Biochemist: The target is a DinB family protein from an Acidobacteriota bacterium: MAHRLHLIDTFRFNDWANKRTLEAMRKMPDNKESVNLFSHLIRAQDKWMRRIENDPAETGIEWFDKPFKSEELVTRWEASLSEWLKFLSGLEDEDLNRQIRFAPAPDEPEGANELRDVVLQLNYHSILHRAQICLRLHDQGIEPPHVDYIYYVPEKQKTK

The starting nanobody, numbered sequentially along its chain, is: QVQLVETGGGLVQAGGSLRLSCAASGNTFSLMNMGWFRQAPGKQRELVAAITFTGRTYYADSVKGRFTISRDNTKGSVYLQMNSLKPEDTAVYYCAARNIRTDGTTYEYWGRGTQVTVSS

Predicted starting complex, target first:
């Protein structure tokens, strides 16, 4: 399987898992911290797209780290996912070698990562925050969704 | 590799409107950041509007609220709707493209330009 197609599949898994997590969050009596965590994963994913775009017309990036409203999360997630799927679908496998530049902190030298590693980071980052949200679901007496990758495998086979 | 052709320029009265079009040829339009630049006689070329491959838009302060950039990925086209035109908008307008598949940040592909003249 081409690396690009595998990465697209990982984003479709991420969507499947994140939507189930968002649905479970609707049951939480106290969802503030989970909304913050989910907002953060969306914003981090959006920040990476802005780094990839790297358009000279942009005179500055205004990063809003303020959490989204709970009711916006599905729409915000879908908008972010749609951008990434369109981007990945337009690539060839060679494009995954492109160096994406970022500064890890203010006043630090700019680093670079291959695009393939950026995409993998987004999936791992999302898994991390889903796990944090699932712990909070459990602490509030809500059964966390079963979102291990192996549960996704039958679902993707139904759509092929 | 990429060819850009502008149309829609012309003479218009102040307060009027024009719509510029840019037809892009090539196999990677969906991964192009597109821009409209302008150059008046004796002035440096300046960015007017840009639209990224994801549809995010940027505008020069002098045109915000009056100009709208858009793209149609199916047709491979970029548009600049120019409303409330002023004599200072008089310039040659250029369509430009940057392929985000490379590391470069420079707009590498340029059209021949189309003249916009706004009379007072």

Structural biologist: All the structures and binding effects here are computed, and however plausible, none has been measured.

Biochemist: The first variant makes F53Y in CDR2 and R98N in CDR3. What do the original residues touch?

Structural biologist: F53 lies against the target's M49, E53 and F87. Binder R98 hydrogen-bonds to the backbone of target E53 and N54 and rests on P56. The pair is predicted to weaken binding greatly, and no reliable pose emerges. The added hydroxyl may suit that greasy patch poorly, or asparagine may be too short to reach the backbone.

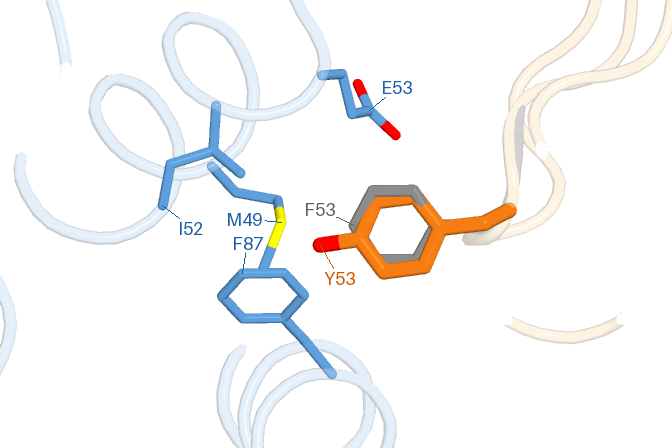
F53Y laid onto the earlier pose near target M49, E53 and F87, with the old side chain gray, the new one orange and target residues blue. Each close-up shows one of several predicted models, with close polar atoms joined by dashes; some don't hold up in repeat predictions, and the text doesn't count them.

Biochemist: What about L31I in CDR1 with T105G in CDR3?

Structural biologist: L31 sits on the target's helical F87 and G90, while T105 only grazes its N54 and P56. Predicted affinity is much lower, with the nanobody's placement uncertain. Isoleucine branches nearer the backbone and may fit the helix badly, while glycine could loosen CDR3.

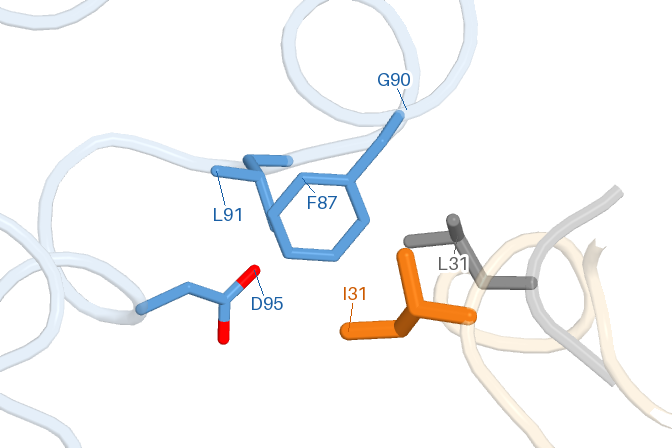
L31I beside target F87, G90 and L91.

Biochemist: And T54V in CDR2 with Y107I in CDR3?

Structural biologist: T54 contacts target M49 and E83 and hydrogen-bonds to E53. Y107 hydrogen-bonds to target D55 and leans on P56. This variant comes out far behind in the prediction, without a dependable pose. Both mutations remove a hydroxyl from an acidic partner, a likely cost.

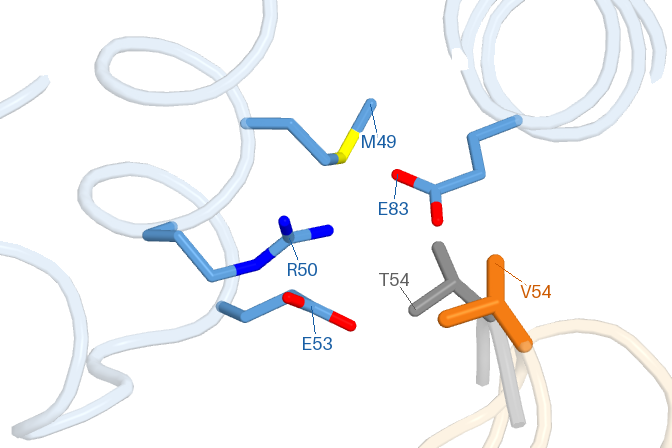
T54V among target M49, E53 and E83.

Biochemist: Suppose we take T54S, plus R101K in CDR3.

Structural biologist: T54 has that bond to target E53, and binder R101 forms a salt bridge with target D95. Together they are predicted to strengthen binding, so this becomes the running best. S54 hydrogen-bonds to target E83, which binder F53 now also touches, and K101 keeps the bridge. Binder N33 and T52 give up hydrogen bonds to target E53. Losing threonine's methyl may let CDR2 settle toward E83, though lysine could contribute too.

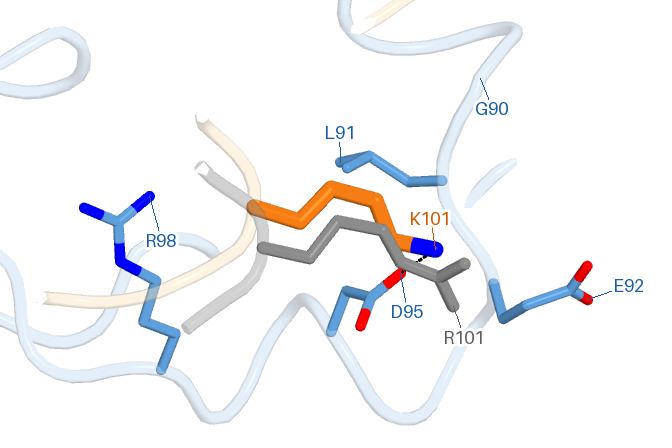
R101K near target L91, D95 and R98.

Biochemist: From there, how do R56Y in CDR2 and D103Y in CDR3 fare?

Structural biologist: R56 lies near the target's like-charged R50 but bridges to its E53, D55 and E83. D103 pairs with target R101. Predicted affinity is far lower, and no trustworthy pose results. Neutral tyrosines cannot replace those salt bridges, which probably matters.

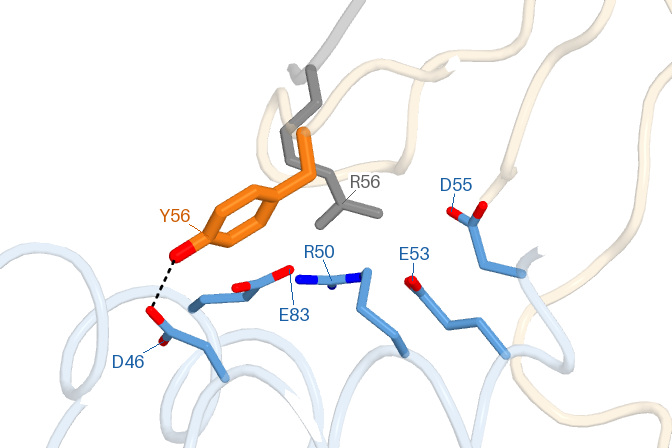
R56Y amid target R50, E53, D55 and E83.

Biochemist: What if F53I accompanies R56E?

Structural biologist: F53 now spans target M49, E53, E83, K86 and F87, and R56 faces the acidic cluster. The prediction puts this well behind the running best, with no settled placement. Glutamate might suit target R50, but the surrounding acids would likely repel it, and isoleucine covers less surface than a ring.

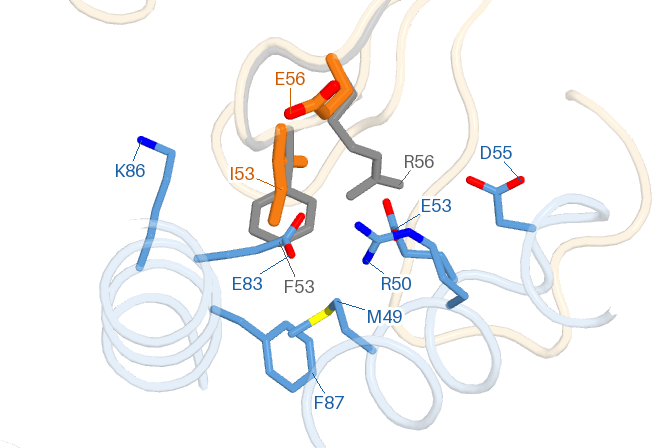
R56E and F53I laid onto the earlier pose, near target M49, R50, E53, E83 and F87.

Biochemist: Next is D103Y with T52N in CDR2.

Structural biologist: D103 has its bridge to target R101, and T52 just brushes target E53. These are predicted to weaken binding. N52 hydrogen-bonds to target E53 and E83, and Y103 lies against target R98. However, binder R56 loses its bridge to E53, binder F53 leaves that same glutamate, and binder L31 leaves target F87. The new contacts seem not to repay the lost ones.

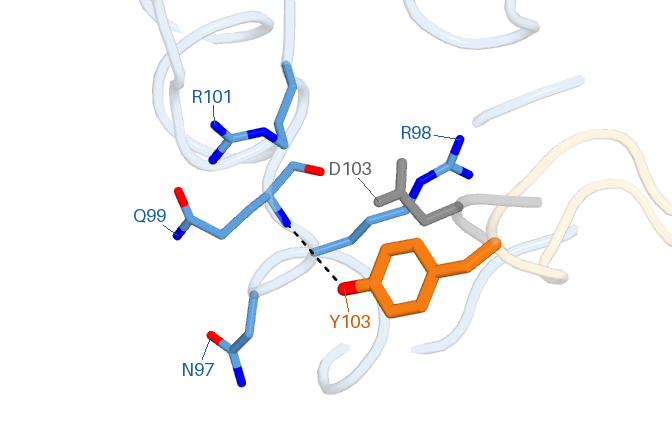
D103Y beside target R98, Q99 and R101.

Biochemist: How about R98I with K101R?

Structural biologist: Binder R98 bonds to the backbone of target E53 but sits near the target's own R98, another positive charge. K101 bridges to target D95. Predicted affinity is lower. The restored arginine keeps that bridge, while I98 finds no steady partner. Perhaps a backbone bond is surrendered with nothing in return.

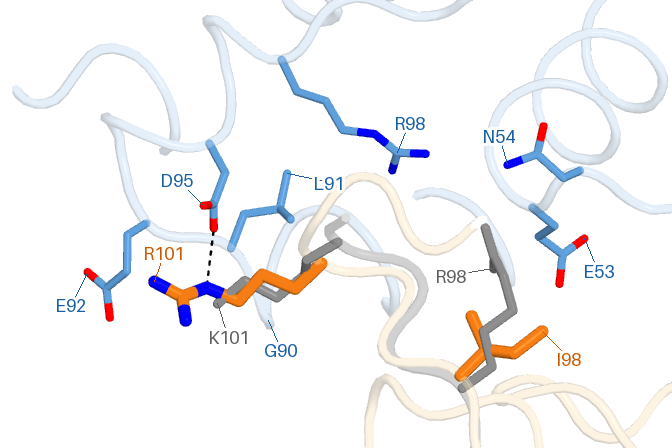
K101R and R98I with target E53, N54, D95 and R98.

Biochemist: And R98L with D103S?

Structural biologist: Those replace the same binder arginine and the aspartate paired with target R101. The variant comes out ahead in the prediction and is the new running best. L98 packs against target D55, while S103 only skims target R98. The binder's framework L47 gains contact with target A57, its Y58 with E58, and its I100 with E53. Leucine may relieve charge repulsion while finding a contact that isoleucine misses, but serine's share cannot be separated.

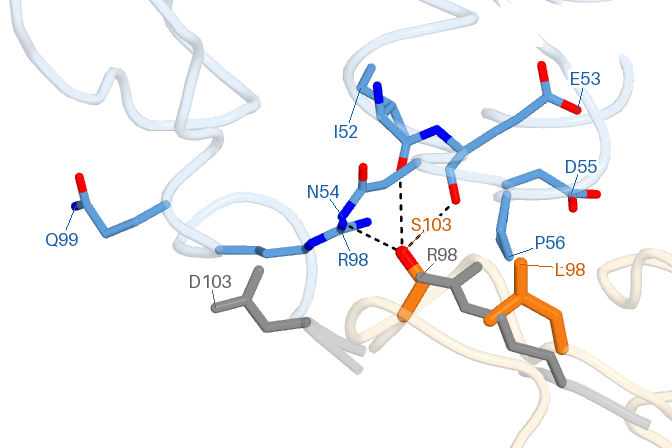
R98L and D103S near target E53, D55, P56 and R98.

Biochemist: With those carried forward, what do R56Y and Y58N do in CDR2?

Structural biologist: R56 now bridges to target E53, E58 and E83, and Y58 both rests on and hydrogen-bonds to target E58. They are predicted to weaken binding sharply, leaving the pose unresolved. Both holds on E58 are probably compromised, as one residue loses its charge and the other its reach.

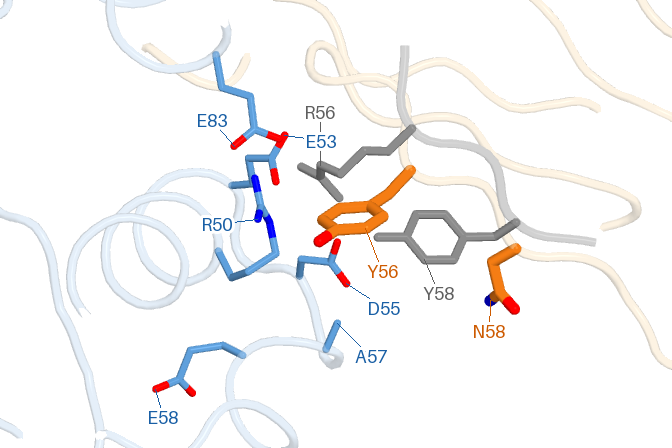
R56Y and Y58N facing target E53, E58 and E83.

Biochemist: What about L31I with F53L?

Structural biologist: L31 covers target F87 and G90, and F53 covers the neighbouring patch from M49 to F87. Predicted affinity is much lower, with no convincing pose. Both replacements are hydrophobic, which suggests that shape matters here as well as greasiness.

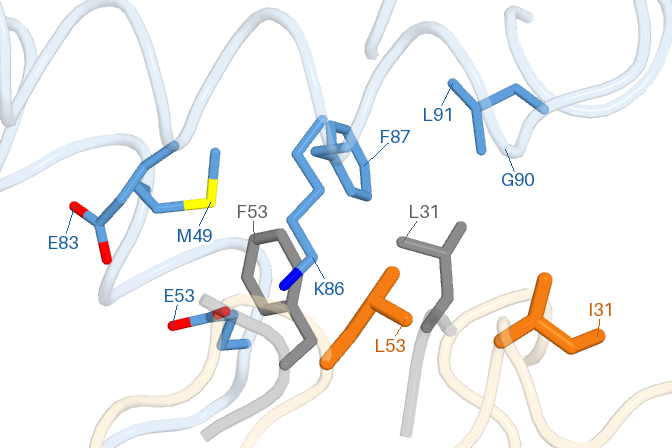
F53L and L31I by target M49, F87 and G90.

Biochemist: Then R56N, with G104N in CDR3?

Structural biologist: R56 holds its glutamates, and the backbone of G104 hydrogen-bonds to target N54. This one falls far behind in the prediction. N56 bonds to target D55 in place of the salt bridges, and N104 hardly reaches target N54. Binder N33 trades its bonds to target E53 and D55 for one to the E53 backbone, and binder L47 leaves target A57. A short neutral amide seems a poor substitute for arginine, and position 104 may need glycine's flexibility.

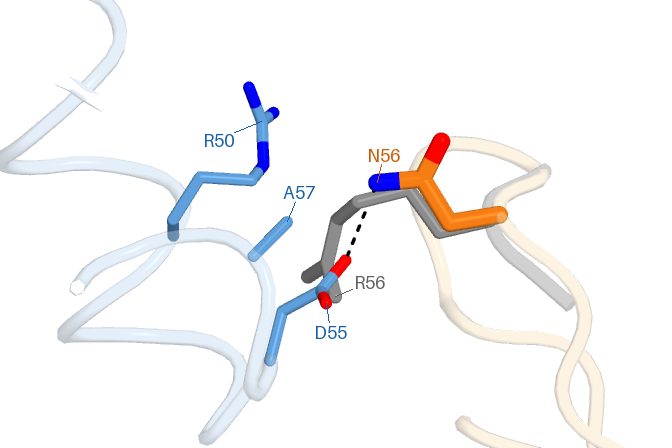
R56N near target R50, D55 and A57, with the old binder laid onto the new pose.

Biochemist: How do T105N and Y107I compare?

Structural biologist: T105 is in slight contact with target N54 and P56, while Y107 lies over target D55 and P56, bonding to the aspartate. Binding is predicted to weaken greatly, and the nanobody cannot be placed reliably. Losing tyrosine's ring and hydroxyl is the likelier cause, given how little T105 touches.

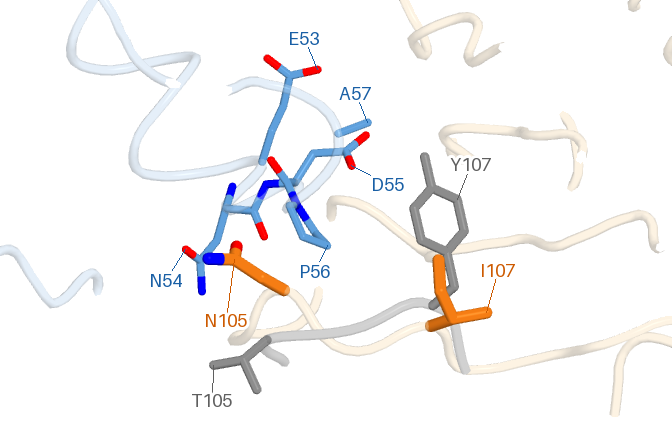
Y107I and T105N laid onto the earlier pose, near target N54, D55 and P56.

Biochemist: What happens with S30G in CDR1 and K101R?

Structural biologist: S30 grazes target K86, and K101 rests on target L91 while bridging to D95. Predicted affinity is far lower. G30 still grazes K86, and the arginine keeps the bridge, packing on D95 instead of L91. Such small contact changes do not explain so large a drop.

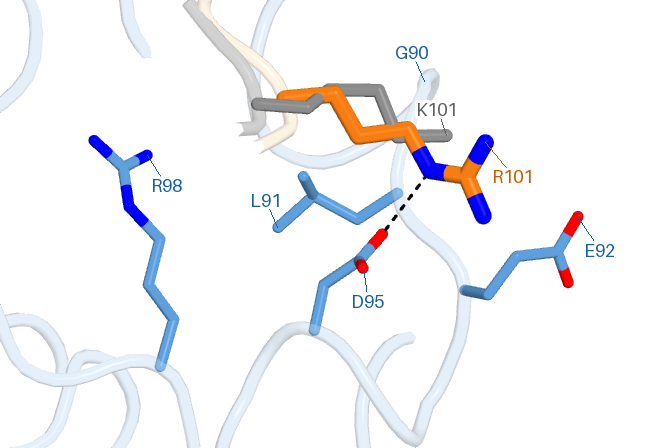
K101R beside target L91, D95 and R98.

Biochemist: And L98N with I100F in CDR3?

Structural biologist: L98 sits on target D55. Binder I100 touches target E53 and F87, and its backbone bonds to target R98. The pair comes out far behind in the prediction, lacking a credible pose. Phenylalanine may be too bulky there, and asparagine may not reproduce leucine's packing.

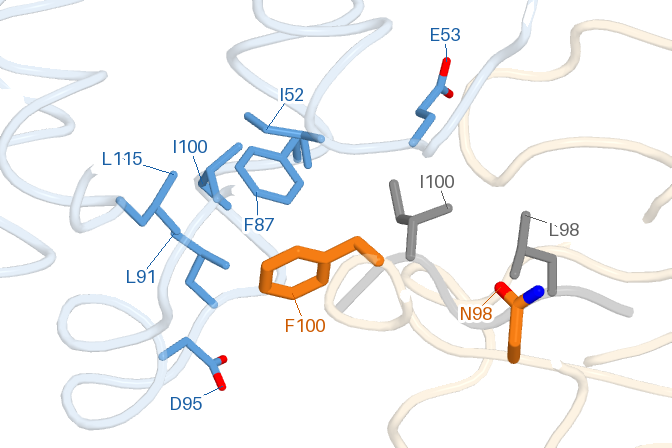
I100F and L98N near target E53, F87 and L91.

Biochemist: What do S54A and Y107N give?

Structural biologist: S54 hydrogen-bonds to target E83, and Y107 to target D55 while covering P56. They are predicted to weaken binding severely, and the binding mode is unclear. Alanine has no hydroxyl to offer, and asparagine probably cannot match tyrosine's reach or flat surface.

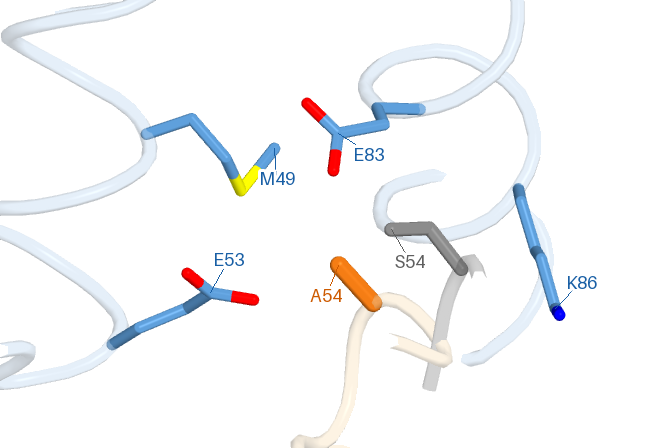
S54A near target M49, E53 and E83.

Biochemist: And F53H with T105K?

Structural biologist: F53 has its broad seat on the target helices, and T105 lightly touches target N54 and P56. Predicted affinity is much lower, and the pose shifts. H53 retains only target K86, while K105 skims target E53 and N54. Binder L31 leaves target F87 and G90, and binder R56 gains a bridge to target D46. A smaller, more polar ring may fail to anchor CDR2, though the lysine could also drive the shift.

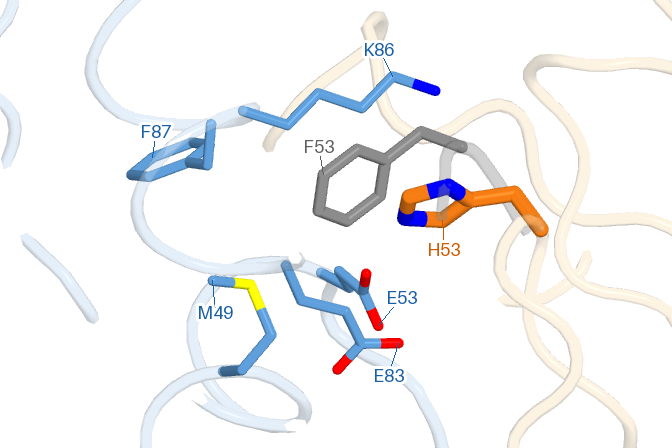
F53H among target M49, E53, K86 and F87.

Biochemist: Which design is best overall?

Structural biologist: The one carrying T54S, R98L, R101K and D103S. It comes out far ahead of the start in the prediction, with moderate confidence in its interface. Its sequence is: QVQLVETGGGLVQAGGSLRLSCAASGNTFSLMNMGWFRQAPGKQRELVAAITFSGRTYYADSVKGRFTISRDNTKGSVYLQMNSLKPEDTAVYYCAALNIKTSGTTYEYWGRGTQVTVSS

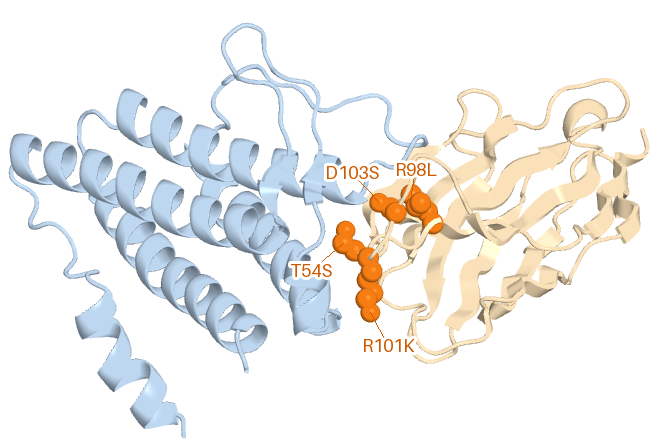
The whole final complex, with the target pale blue, the binder pale orange and side chains that differ from the start as orange spheres.

Biochemist: So what does this target want from a binder?

Structural biologist: The predictions favor well-fitted hydrophobic side chains around target F87: the binder's L31, F53 and I100, with F53 also covering target M49. The target's acids call for positive charges and hydrogen-bond donors. Binder R56 meets E53, E58 and E83, and binder K101 meets D95. The binder's N33 bonds to target E53 and D55, its S54 to E83, its Y58 to E58 and its Y107 to D55. Binder L98 packs on target D55, G104 offers its backbone to target N54, and serine serves at binder position 103 without a salt bridge.

The predictions argue against removing the charge at binder position 56, replacing the phenylalanine at 53 or the tyrosine at 107, or losing the hydroxyl at 54. Even isoleucine at 31 appears only in variants that fall behind. Since every variant changes two residues, each of these preferences remains an inference.